# Shaping a nanobody against an Endozoicomonas HPt domain

Target sequence: MLDLTNLQQITDGNRAMLNSLLSEFVRTTDSDLKDLANAVSSQQKDLITRLSHRIKGAASIVGASELAELTGELETKGKQAHPDDSSELLNKIIDCYNDVSKEIDLYK

Starting nanobody: QVQLQESGGGLVQPGGSLRLSCAASGSILDIFLMGWYRQAPGKQRELVAAIDSLGITFYADSVKGRFTISRDNAKNTVYLQMNSLKPEDTAVYYCTALDLDDFPLYWGQGTQVTVSS

Co-folded model of the target and the binder:
Amino acid sequence: MLDLTNLQQITDGNRAMLNSLLSEFVRTTDSDLKDLANAVSSQQKDLITRLSHRIKGAASIVGASELAELTGELETKGKQAHPDDSSELLNKIIDCYNDVSKEIDLYK
Amino acid sequence: QVQLQESGGGLVQPGGSLRLSCAASGSILDIFLMGWYRQAPGKQRELVAAIDSLGITFYADSVKGRFTISRDNAKNTVYLQMNSLKPEDTAVYYCTALDLDDFPLYWGQGTQVTVSS
């Protein structure tokens, strides 16, 4: 579920600005998820941590709390000395993001 | 954490110009949006202008055609060129930044702009 309250406050009722920020979120997160998938498959824990943190931040900005929670879990795994297999969590993140992206399309 | 340092405020006559600058520093991940809000005495804070990471700009209707926002991404600095200033532009102007790291909108300390004859 998408909660636009924060973005609506930031954009001060400017609809074009709101739509542009949602589009920027989709564009950057599409790119970051591709990079995150590569980082997970390569077991590059520093990159997993950084990309998860970026996606968590972007998700929080647009009010995608479940996506922020899942990426926060993956960020925590990337900080562990011996991270577990992250592919199942990555799949959950991708599925959640696809739902968020569809919701954004409905609002635009 | 992001720190924002504003400069360029002051006293100016109606019709005059000022240029505000704001530099971001600290632990910056990726600044998604930079901008300026203002608050006049007894009024709510309002968006003046914003610029995203792609250079797309947004303005309040009250300032369109008079104010220009620009951004130097290499310096993480935003500028607000304010022309044809009116007494109603008198306010504290706050630099703002939205960084992907911590999610709240970061705020500078504010700089006073006073337009008075």
């Amino acid at each position: 579920m998408l909660d636009l309250t924060n973005l609506q406050q930031i954009t001060d009722g400017n609809r074009a600005m709101l739509n542009s920020l949602l589009s920027e979120f989709v564009r950057t997160t599409d790119s970051d998820l591709k990079d995150l998938a590569n980082a997970v498959s390569s077991q590059q824990k520093d990159l997993i941590t950084r990309l998860s943190h970026r996606i968590k931040g972007a998700a929080s900005i647009v009010g995608a709390s479940e996506l922020a929670e899942l990426t926060g879990e993956l960020e925590t795994k990337g900080k562990q000395a011996h991270p577990d297999d992250s592919s199942e969590l990555l799949n959950k993140i991708i599925d959640c993001y696809n739902d968020v992206s569809k919701e954004i399309d409905l609002y635009k | 954490q992001v720190q924002l340092q504003e400069s360029g405020g002051g006293l100016v006559q109606p019709g005059g110009s000022l240029r505000l600058s704001c530099a971001a520093s600290g632990s910056i991940l990726d600044i998604f949006l930079m901008g300026w809000y203002r608050q006049a005495p007894g009024k709510q804070r309002e968006l003046v202008a914003a610029i995203d990471s792609l250079g797309i700009t947004f303005y309040a209707d009250s300032v369109k055609g008079r104010f220009t926002i620009s951004r130097d991404n290499a310096k993480n600095t935003v500028y607000l060129q304010m022309n044809s200033l009116k007494p109603e532009d008198t306010a504290v102007y706050y630099c703002t930044a939205l960084d992907l790291d911590d999610f709240p909108l970061y705020w500078g300390q504010g700089t006073q702009v006073t337009v008075s004859s």

The target is an HPt domain-containing protein from Endozoicomonas, possibly just one domain of it, and the binder is a 117-residue nanobody. Numbering runs sequentially along each chain, not by an antibody scheme. All structures and binding outcomes here are computed predictions, not laboratory measurements.

The site is mostly helical. The target offers hydrophobic side chains at Ile10, Met17, Leu21, Phe25, Ala58 and Ile61, alongside polar and charged ones at Ser20, Glu24, Arg27, His53 and Arg54. The nanobody meets them with all three binding loops (CDR1, CDR2 and CDR3) and its framework residues Tyr37 and Leu47. Each round makes substitutions in the template, the best design so far.

## Round 1

After A50Y/L54G/F58L/L100G, how well is the nanobody predicted to bind?

Result: Far less well, so the template stays.

In the template, Ala50 and Phe58 share the target's Met17, with Phe58 also covering Ser20. Binder Leu54 rests on Arg27, and Leu100 on Ala58. The variant cannot be placed reliably. Tyrosine may crowd Met17 while the smaller replacements give up packing, but the effects cannot be separated.

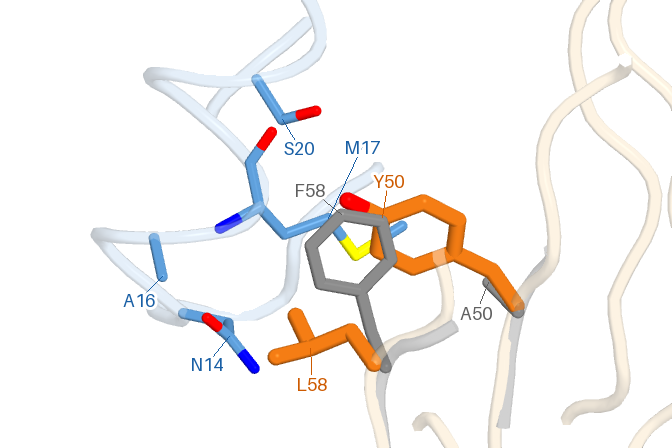
F58L and A50Y laid onto the earlier pose, with old side chains gray, new ones orange, and target Asn14, Ala16, Met17 and Ser20 blue. Throughout, dashed lines are the polar contacts of just the one model drawn; the description keeps to bonds found in a majority of the models.

## Round 2

Is I56R/L100S/D101Y/F103L predicted to bind worse than the template?

Result: Yes, worse, and it is set aside.

Binder Ile56 only grazes the target's Ser20, but the three CDR3 residues all have partners: Leu100 lies against Ala58, Asp101 hydrogen-bonds to His53, and Phe103 sits on Ser60. Changing them together may unseat the loop, though there is no dependable pose to check.

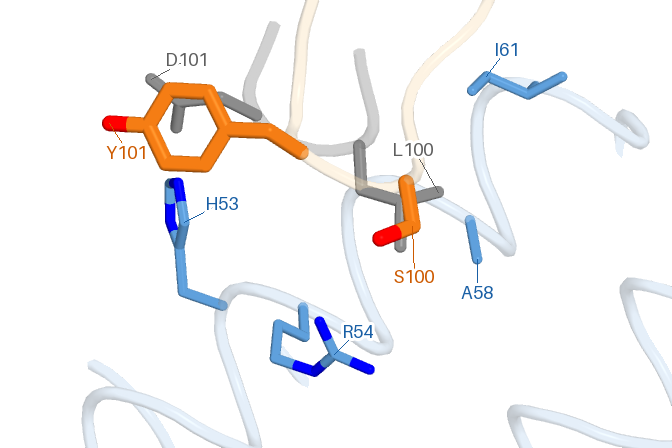
L100S and D101Y beside target His53, Arg54, Ala58 and Ile61.

## Round 3

True or false: F32H/L54G/L98I costs the nanobody some predicted binding.

Result: True, modelled binding falls, and the template is unchanged.

Phe32 in CDR1 spans the target's Leu21, Glu24 and Phe25, whereas histidine keeps only Glu24. Gly54 lets go of target Arg27, and position 98 moves from Ile10 and Ile61 to Leu21. The pose shifts, gaining a salt bridge from binder Asp101 to Arg54 but losing Ser53's hydrogen bond to Glu24. Reduced hydrophobic packing is a plausible cause.

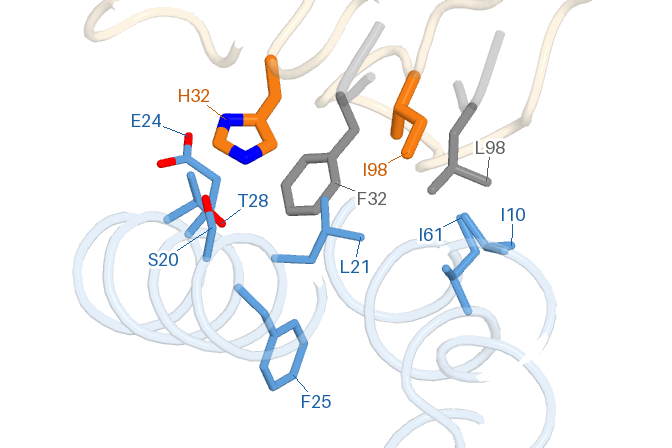
F32H and L98I among target residues including Ile10, Leu21, Glu24, Phe25 and Ile61.

## Round 4

How does F58W alter the modelled interaction?

Result: It weakens it, so Phe58 stays.

This CDR2 phenylalanine lies over the target's Met17 and Ser20, and aromatic rings generally pair well with methionine. Tryptophan is aromatic too, yet yields no trustworthy pose. Its larger double ring may not fit the same space.

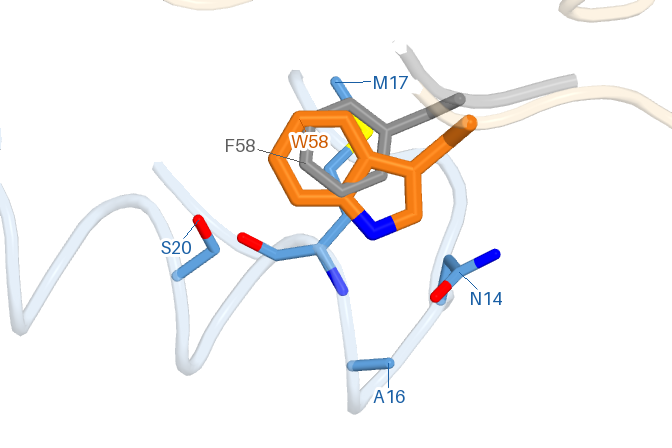
F58W with target Asn14, Ala16, Met17 and Ser20.

## Round 5

Would dropping L100H from the panel mean missing a better binder?

Result: No, predicted binding declines, and it is dropped.

Leu100 in CDR3 sits against the target's small, nonpolar Ala58. Histidine merely brushes Thr28, Arg54, Gly57 and Ala58, and neighbouring binder Asp101 loses its hydrogen bond to His53. The flat, polar ring seems to find no firm partner here.

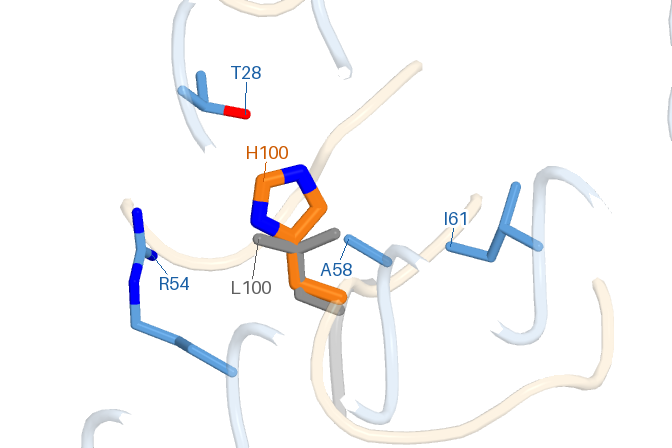
L100H near target Thr28, Arg54, Ala58 and Ile61.

## Round 6

With L29Y, how well is the nanobody expected to bind?

Result: Better than before, and this becomes the template.

Leu29 in CDR1 leans on the target's Arg54, while tyrosine lies against His53 instead. Binder Leu100 picks up contact with Arg54, and Phe32 loses Phe25. Pairing an aromatic ring with histidine, while Arg54 remains covered, may account for the gain.

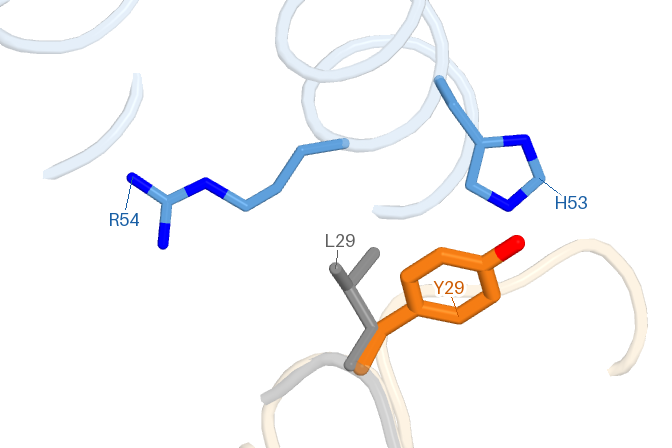
L29Y alongside target His53 and Arg54.

## Round 7

Is the F32H variant a weaker predicted binder than the template?

Result: Yes, it is weaker, so Phe32 is kept.

Histidine stays against the target's Glu24 and hydrogen-bonds to Ser20, but gives up Leu21. The nanobody shifts, gaining some CDR3 packing while losing Tyr29's contact with His53 and Asp30's salt bridge to Arg54. A polar bond appears to be poor compensation for phenylalanine's hydrophobic face.

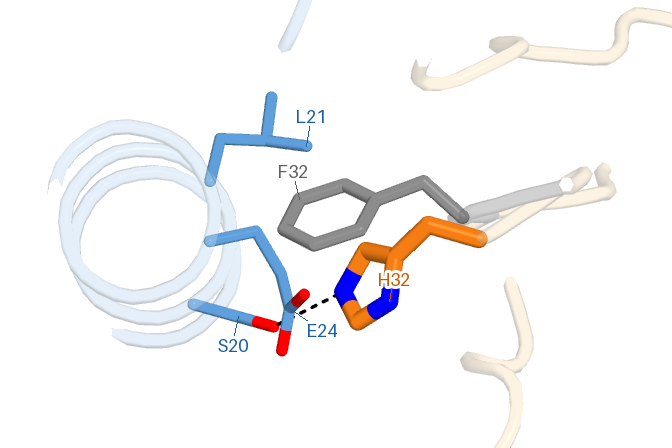
F32H with target Ser20, Leu21 and Glu24, the old binder laid onto the new pose.

## Round 8

True or false: Y29L/F32R/L33Y/L100P reduces computed binding.

Result: True, and by a lot. The template stands.

This undoes the tyrosine on target His53 and replaces three hydrophobic binder residues: Phe32 on Leu21 and Glu24, Leu33 on Met17 and Leu21, and Leu100 on Arg54, Gly57 and Ala58. No convincing pose emerges. Charge beside Leu21, bulk beside Met17 and a proline constraining CDR3 could each contribute.

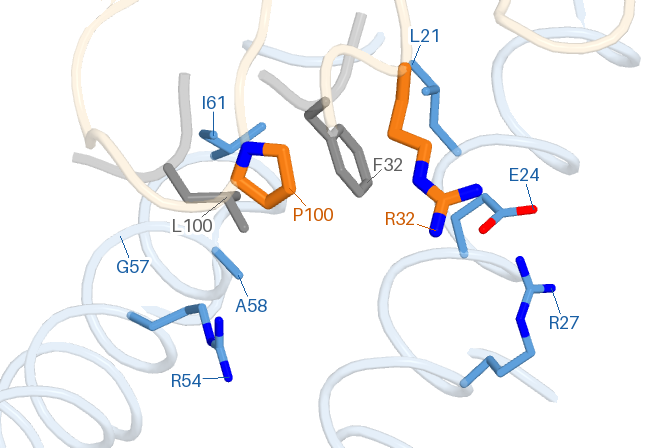
L100P and F32R among target residues including Leu21, Glu24, Arg54 and Ala58.

## Round 9

What does L100S/D101Y/D102T do to the predicted interaction?

Result: It strengthens it, and all three substitutions enter the template.

The pose shifts and CDR3 changes partners. Where Leu100 lay on the target's Arg54, Gly57 and Ala58, Ser100 hydrogen-bonds to Glu24 and makes a backbone hydrogen bond to Thr28. Asp101 hardly reached the target, but Tyr101 rests on Thr28, Asp32 and Arg54. Position 102 trades a salt bridge with Lys56 for packing against Arg54.

Elsewhere, binder Tyr29 leaves His53, Asp30 loses its salt bridge, and Asp52 escapes the like charge of Glu24. The new contacts and reduced repulsion plausibly outweigh the losses. L100S/D101Y also appeared in the losing round 2, so context matters.

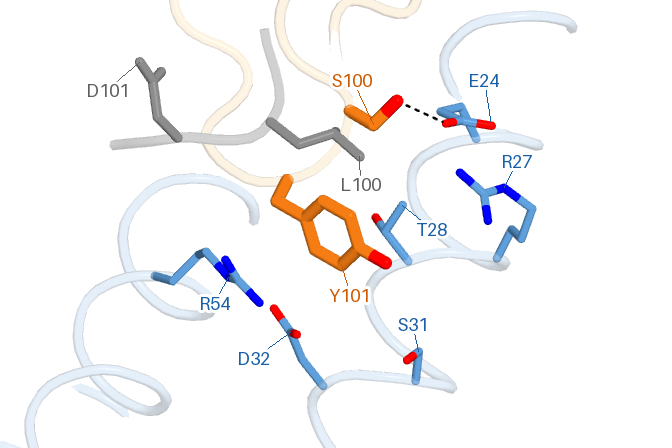
L100S and D101Y near target Glu24, Thr28, Asp32 and Arg54, the old binder laid onto the new pose.

## Round 10

Would leaving out L33S/S100D/Y101S mean overlooking a better binder?

Result: No, predicted binding drops steeply, so it is left out.

Binder Leu33 covers Met17 and Tyr101 covers Thr28, Asp32 and Arg54, surfaces that serine is probably too small to fill. Asp100 would also put a negative charge where Ser100 bonds to the target's Glu24. These are inferences, since the variant has no reliable pose.

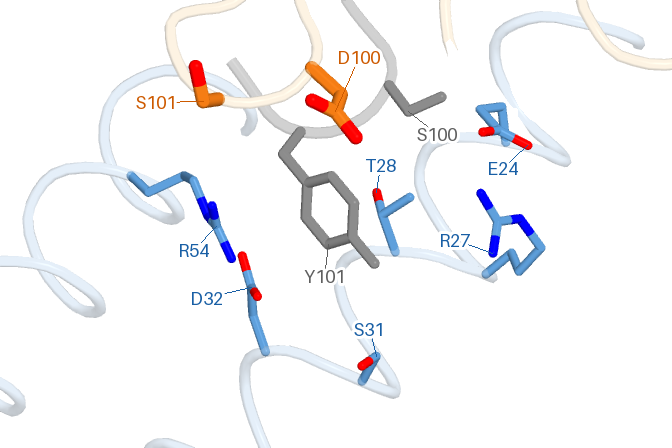
Y101S and S100D laid onto the earlier pose, near target Glu24, Thr28, Asp32 and Arg54.

## Round 11

After Y59Q/Y101F/T102D/P104I, how does predicted binding compare?

Result: It is about the same, and the template is retained.

Phe101 keeps the target's Arg54 but not Thr28 or Asp32, while Asp102 exchanges Arg54 packing for a backbone-to-backbone hydrogen bond with Ala58. Binder Ser100 loses its bond to Thr28, and Phe103 loses Leu21. Positions 59 and 104 still only skim Asn14 and Ile61. The new bond may offset the losses.

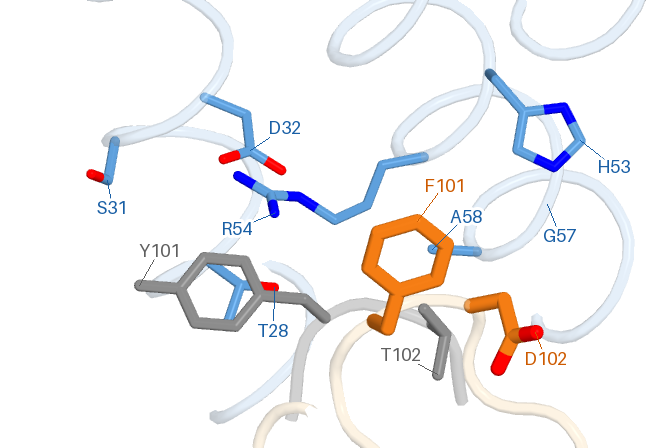
Y101F and T102D among target residues including Thr28, Asp32, Arg54 and Ala58.

## Round 12

Is A50I/D52N/F58Y/S100G expected to bind worse than the template?

Result: Yes, far worse, and none of it is kept.

Binder Ala50 and Phe58 both meet Met17, while Asp52 now hydrogen-bonds to the target's Ser20 and Ser100 to Glu24. The variant's placement is uncertain. Larger side chains may overfill the space around Met17, and glycine lacks the hydroxyl that suits Glu24.

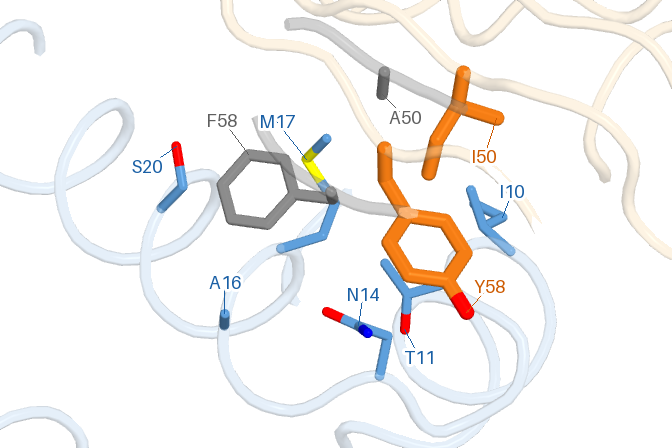
F58Y and A50I near target residues including Ala16, Met17 and Ser20.

## Round 13

True or false: F32I/L98W/T102V sacrifices some modelled binding.

Result: True, the loss is large, and the template holds.

In the template, Phe32 spans the target's Ser20, Leu21 and Glu24, Leu98 also touches Leu21, and Thr102 meets Arg54. All three replacements are hydrophobic, yet no credible pose results. Shape probably matters: isoleucine lacks a flat ring, and tryptophan may be too bulky beside Leu21.

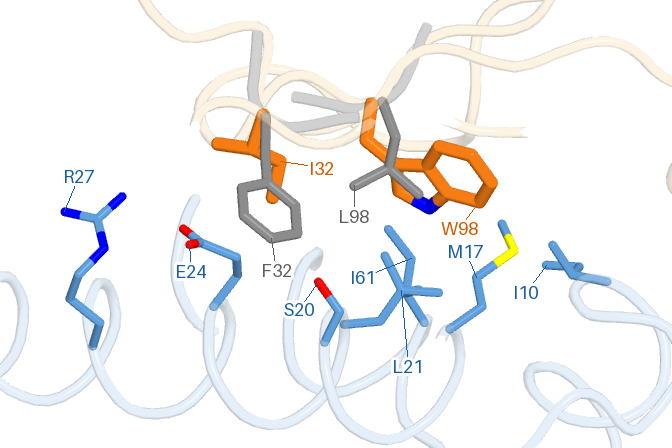
F32I and L98W with target residues including Met17, Ser20, Leu21 and Glu24.

## Round 14

How does L54G/L98I/P104Q/L105Q change the computed interaction?

Result: It enhances it greatly, and this variant becomes the template.

The contacts do not explain so large a gain. Binder position 54 has no stable partner before or after, Ile98 sits on the target's Leu21 as leucine did, and position 104 still only grazes Ile61. Gln105 actually touches Ile10 less than Leu105 did.

Replacing peripheral leucines or freeing CDR3 from proline might help the loops settle. L54G/L98I was also part of the losing round 3, but there it accompanied F32H, and Leu54 had a contact to lose.

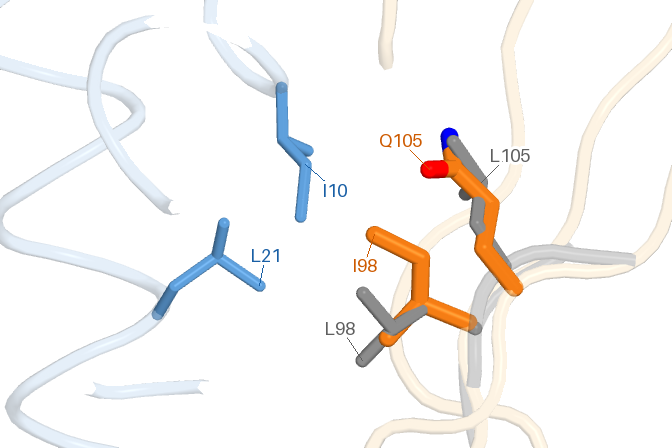
L98I and L105Q with target Ile10 and Leu21.

## Round 15

Would skipping S100N mean passing over a better binder?

Result: No, it is predicted to bind less well, so Ser100 remains.

Asparagine preserves the hydrogen bonds to the target's Glu24 and Thr28 and adds packing against Thr28. However, binder Phe103 loses contact with Val62. The larger side chain may nudge CDR3 enough to loosen packing a few residues away.

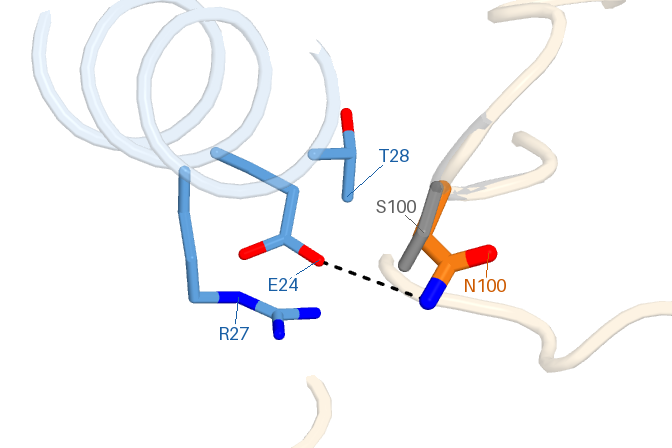
S100N beside target Glu24, Arg27 and Thr28.

## Round 16

With F32L/F58A/Y101H, how well is the nanobody predicted to bind?

Result: Much less well, leaving the template as it is.

Three binder aromatics shrink at once: Phe32 over Ser20, Leu21 and Glu24; Phe58 over Ala16, Met17 and Ser20; and Tyr101 over Thr28, Asp32 and Arg54. The variant finds no dependable pose, probably because packing is thinned across the site.

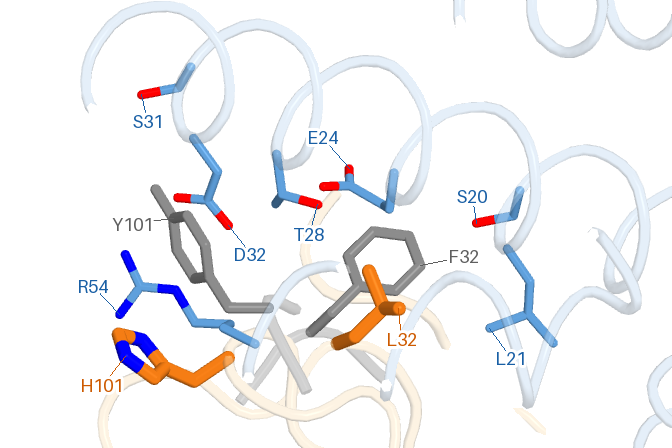
Y101H and F32L among target residues including Leu21, Glu24, Thr28, Asp32 and Arg54.

## Round 17

Is F58N worse than the template at binding the target?

Result: Yes, it is predicted to be far worse, and Phe58 stays.

Asparagine hydrogen-bonds to the target's Asn14 and still touches Met17, but abandons Ala16 and Ser20. Binder Asp30 also ends up near the like-charged Glu24. A small amide apparently cannot replace the ring's broad, nonpolar surface.

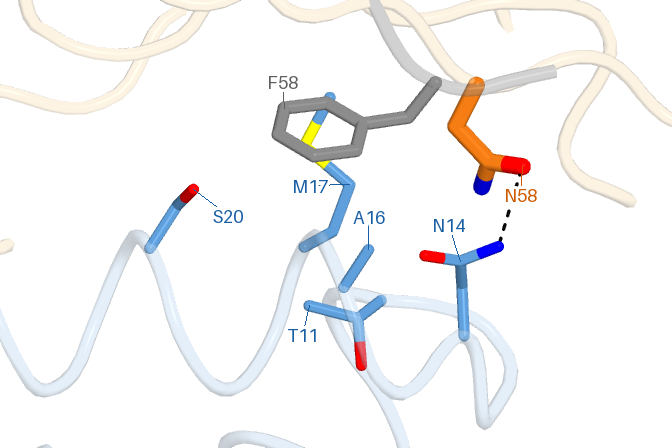
F58N with target Thr11, Asn14, Ala16, Met17 and Ser20.

## The best design

The round 14 template is the best overall, with far better predicted binding than the start and a confidently modelled interface. It carries L29Y/L54G/L98I/L100S/D101Y/D102T/P104Q/L105Q.

Final sequence: QVQLQESGGGLVQPGGSLRLSCAASGSIYDIFLMGWYRQAPGKQRELVAAIDSGGITFYADSVKGRFTISRDNAKNTVYLQMNSLKPEDTAVYYCTAIDSYTFQQYWGQGTQVTVSS

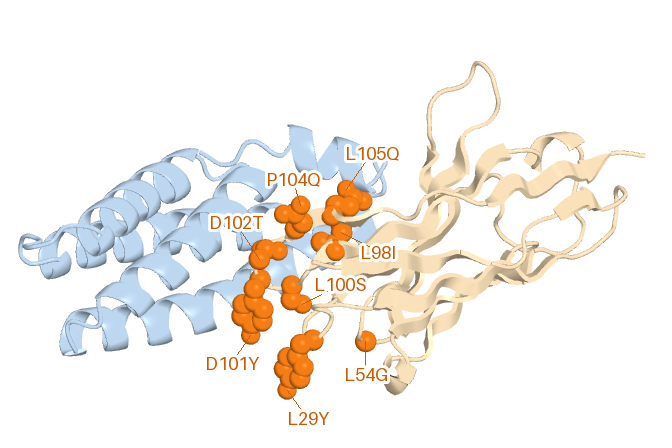
The final complex, with the target pale blue, the binder pale orange, and side chains that differ from the start as orange spheres.

## What this target wants

The predictions favor close-fitting hydrophobic cover for the target's Met17 and Leu21. Binder Leu33, Leu47, Ala50 and Phe58 surround Met17, while Phe32, Ile98 and Phe103 meet Leu21, with Phe103 reaching on to Phe25, Ala58, Ile61 and Val62. The case for phenylalanine is clearest at binder positions 32 and 58, where single substitutions lose ground.

Around that core, they favor compact polar partners: binder Ser100 for Glu24 and Thr28, and Asp52 for Ser20. Framework Tyr37 and Leu47 add hydrogen bonds to Ile10 and Asp12. An aromatic ring at binder position 101 suits the target's Arg54, and either tyrosine or phenylalanine appears workable.

They disfavor histidine at binder position 32, tryptophan or asparagine at 58, and asparagine in place of Ser100. Combined substitutions suggest, less firmly, avoiding extra bulk at 50 and 98 and negative charge facing the target's Glu24. At positions 32 and 58, a new hydrogen bond does not repay the loss of phenylalanine in predicted binding.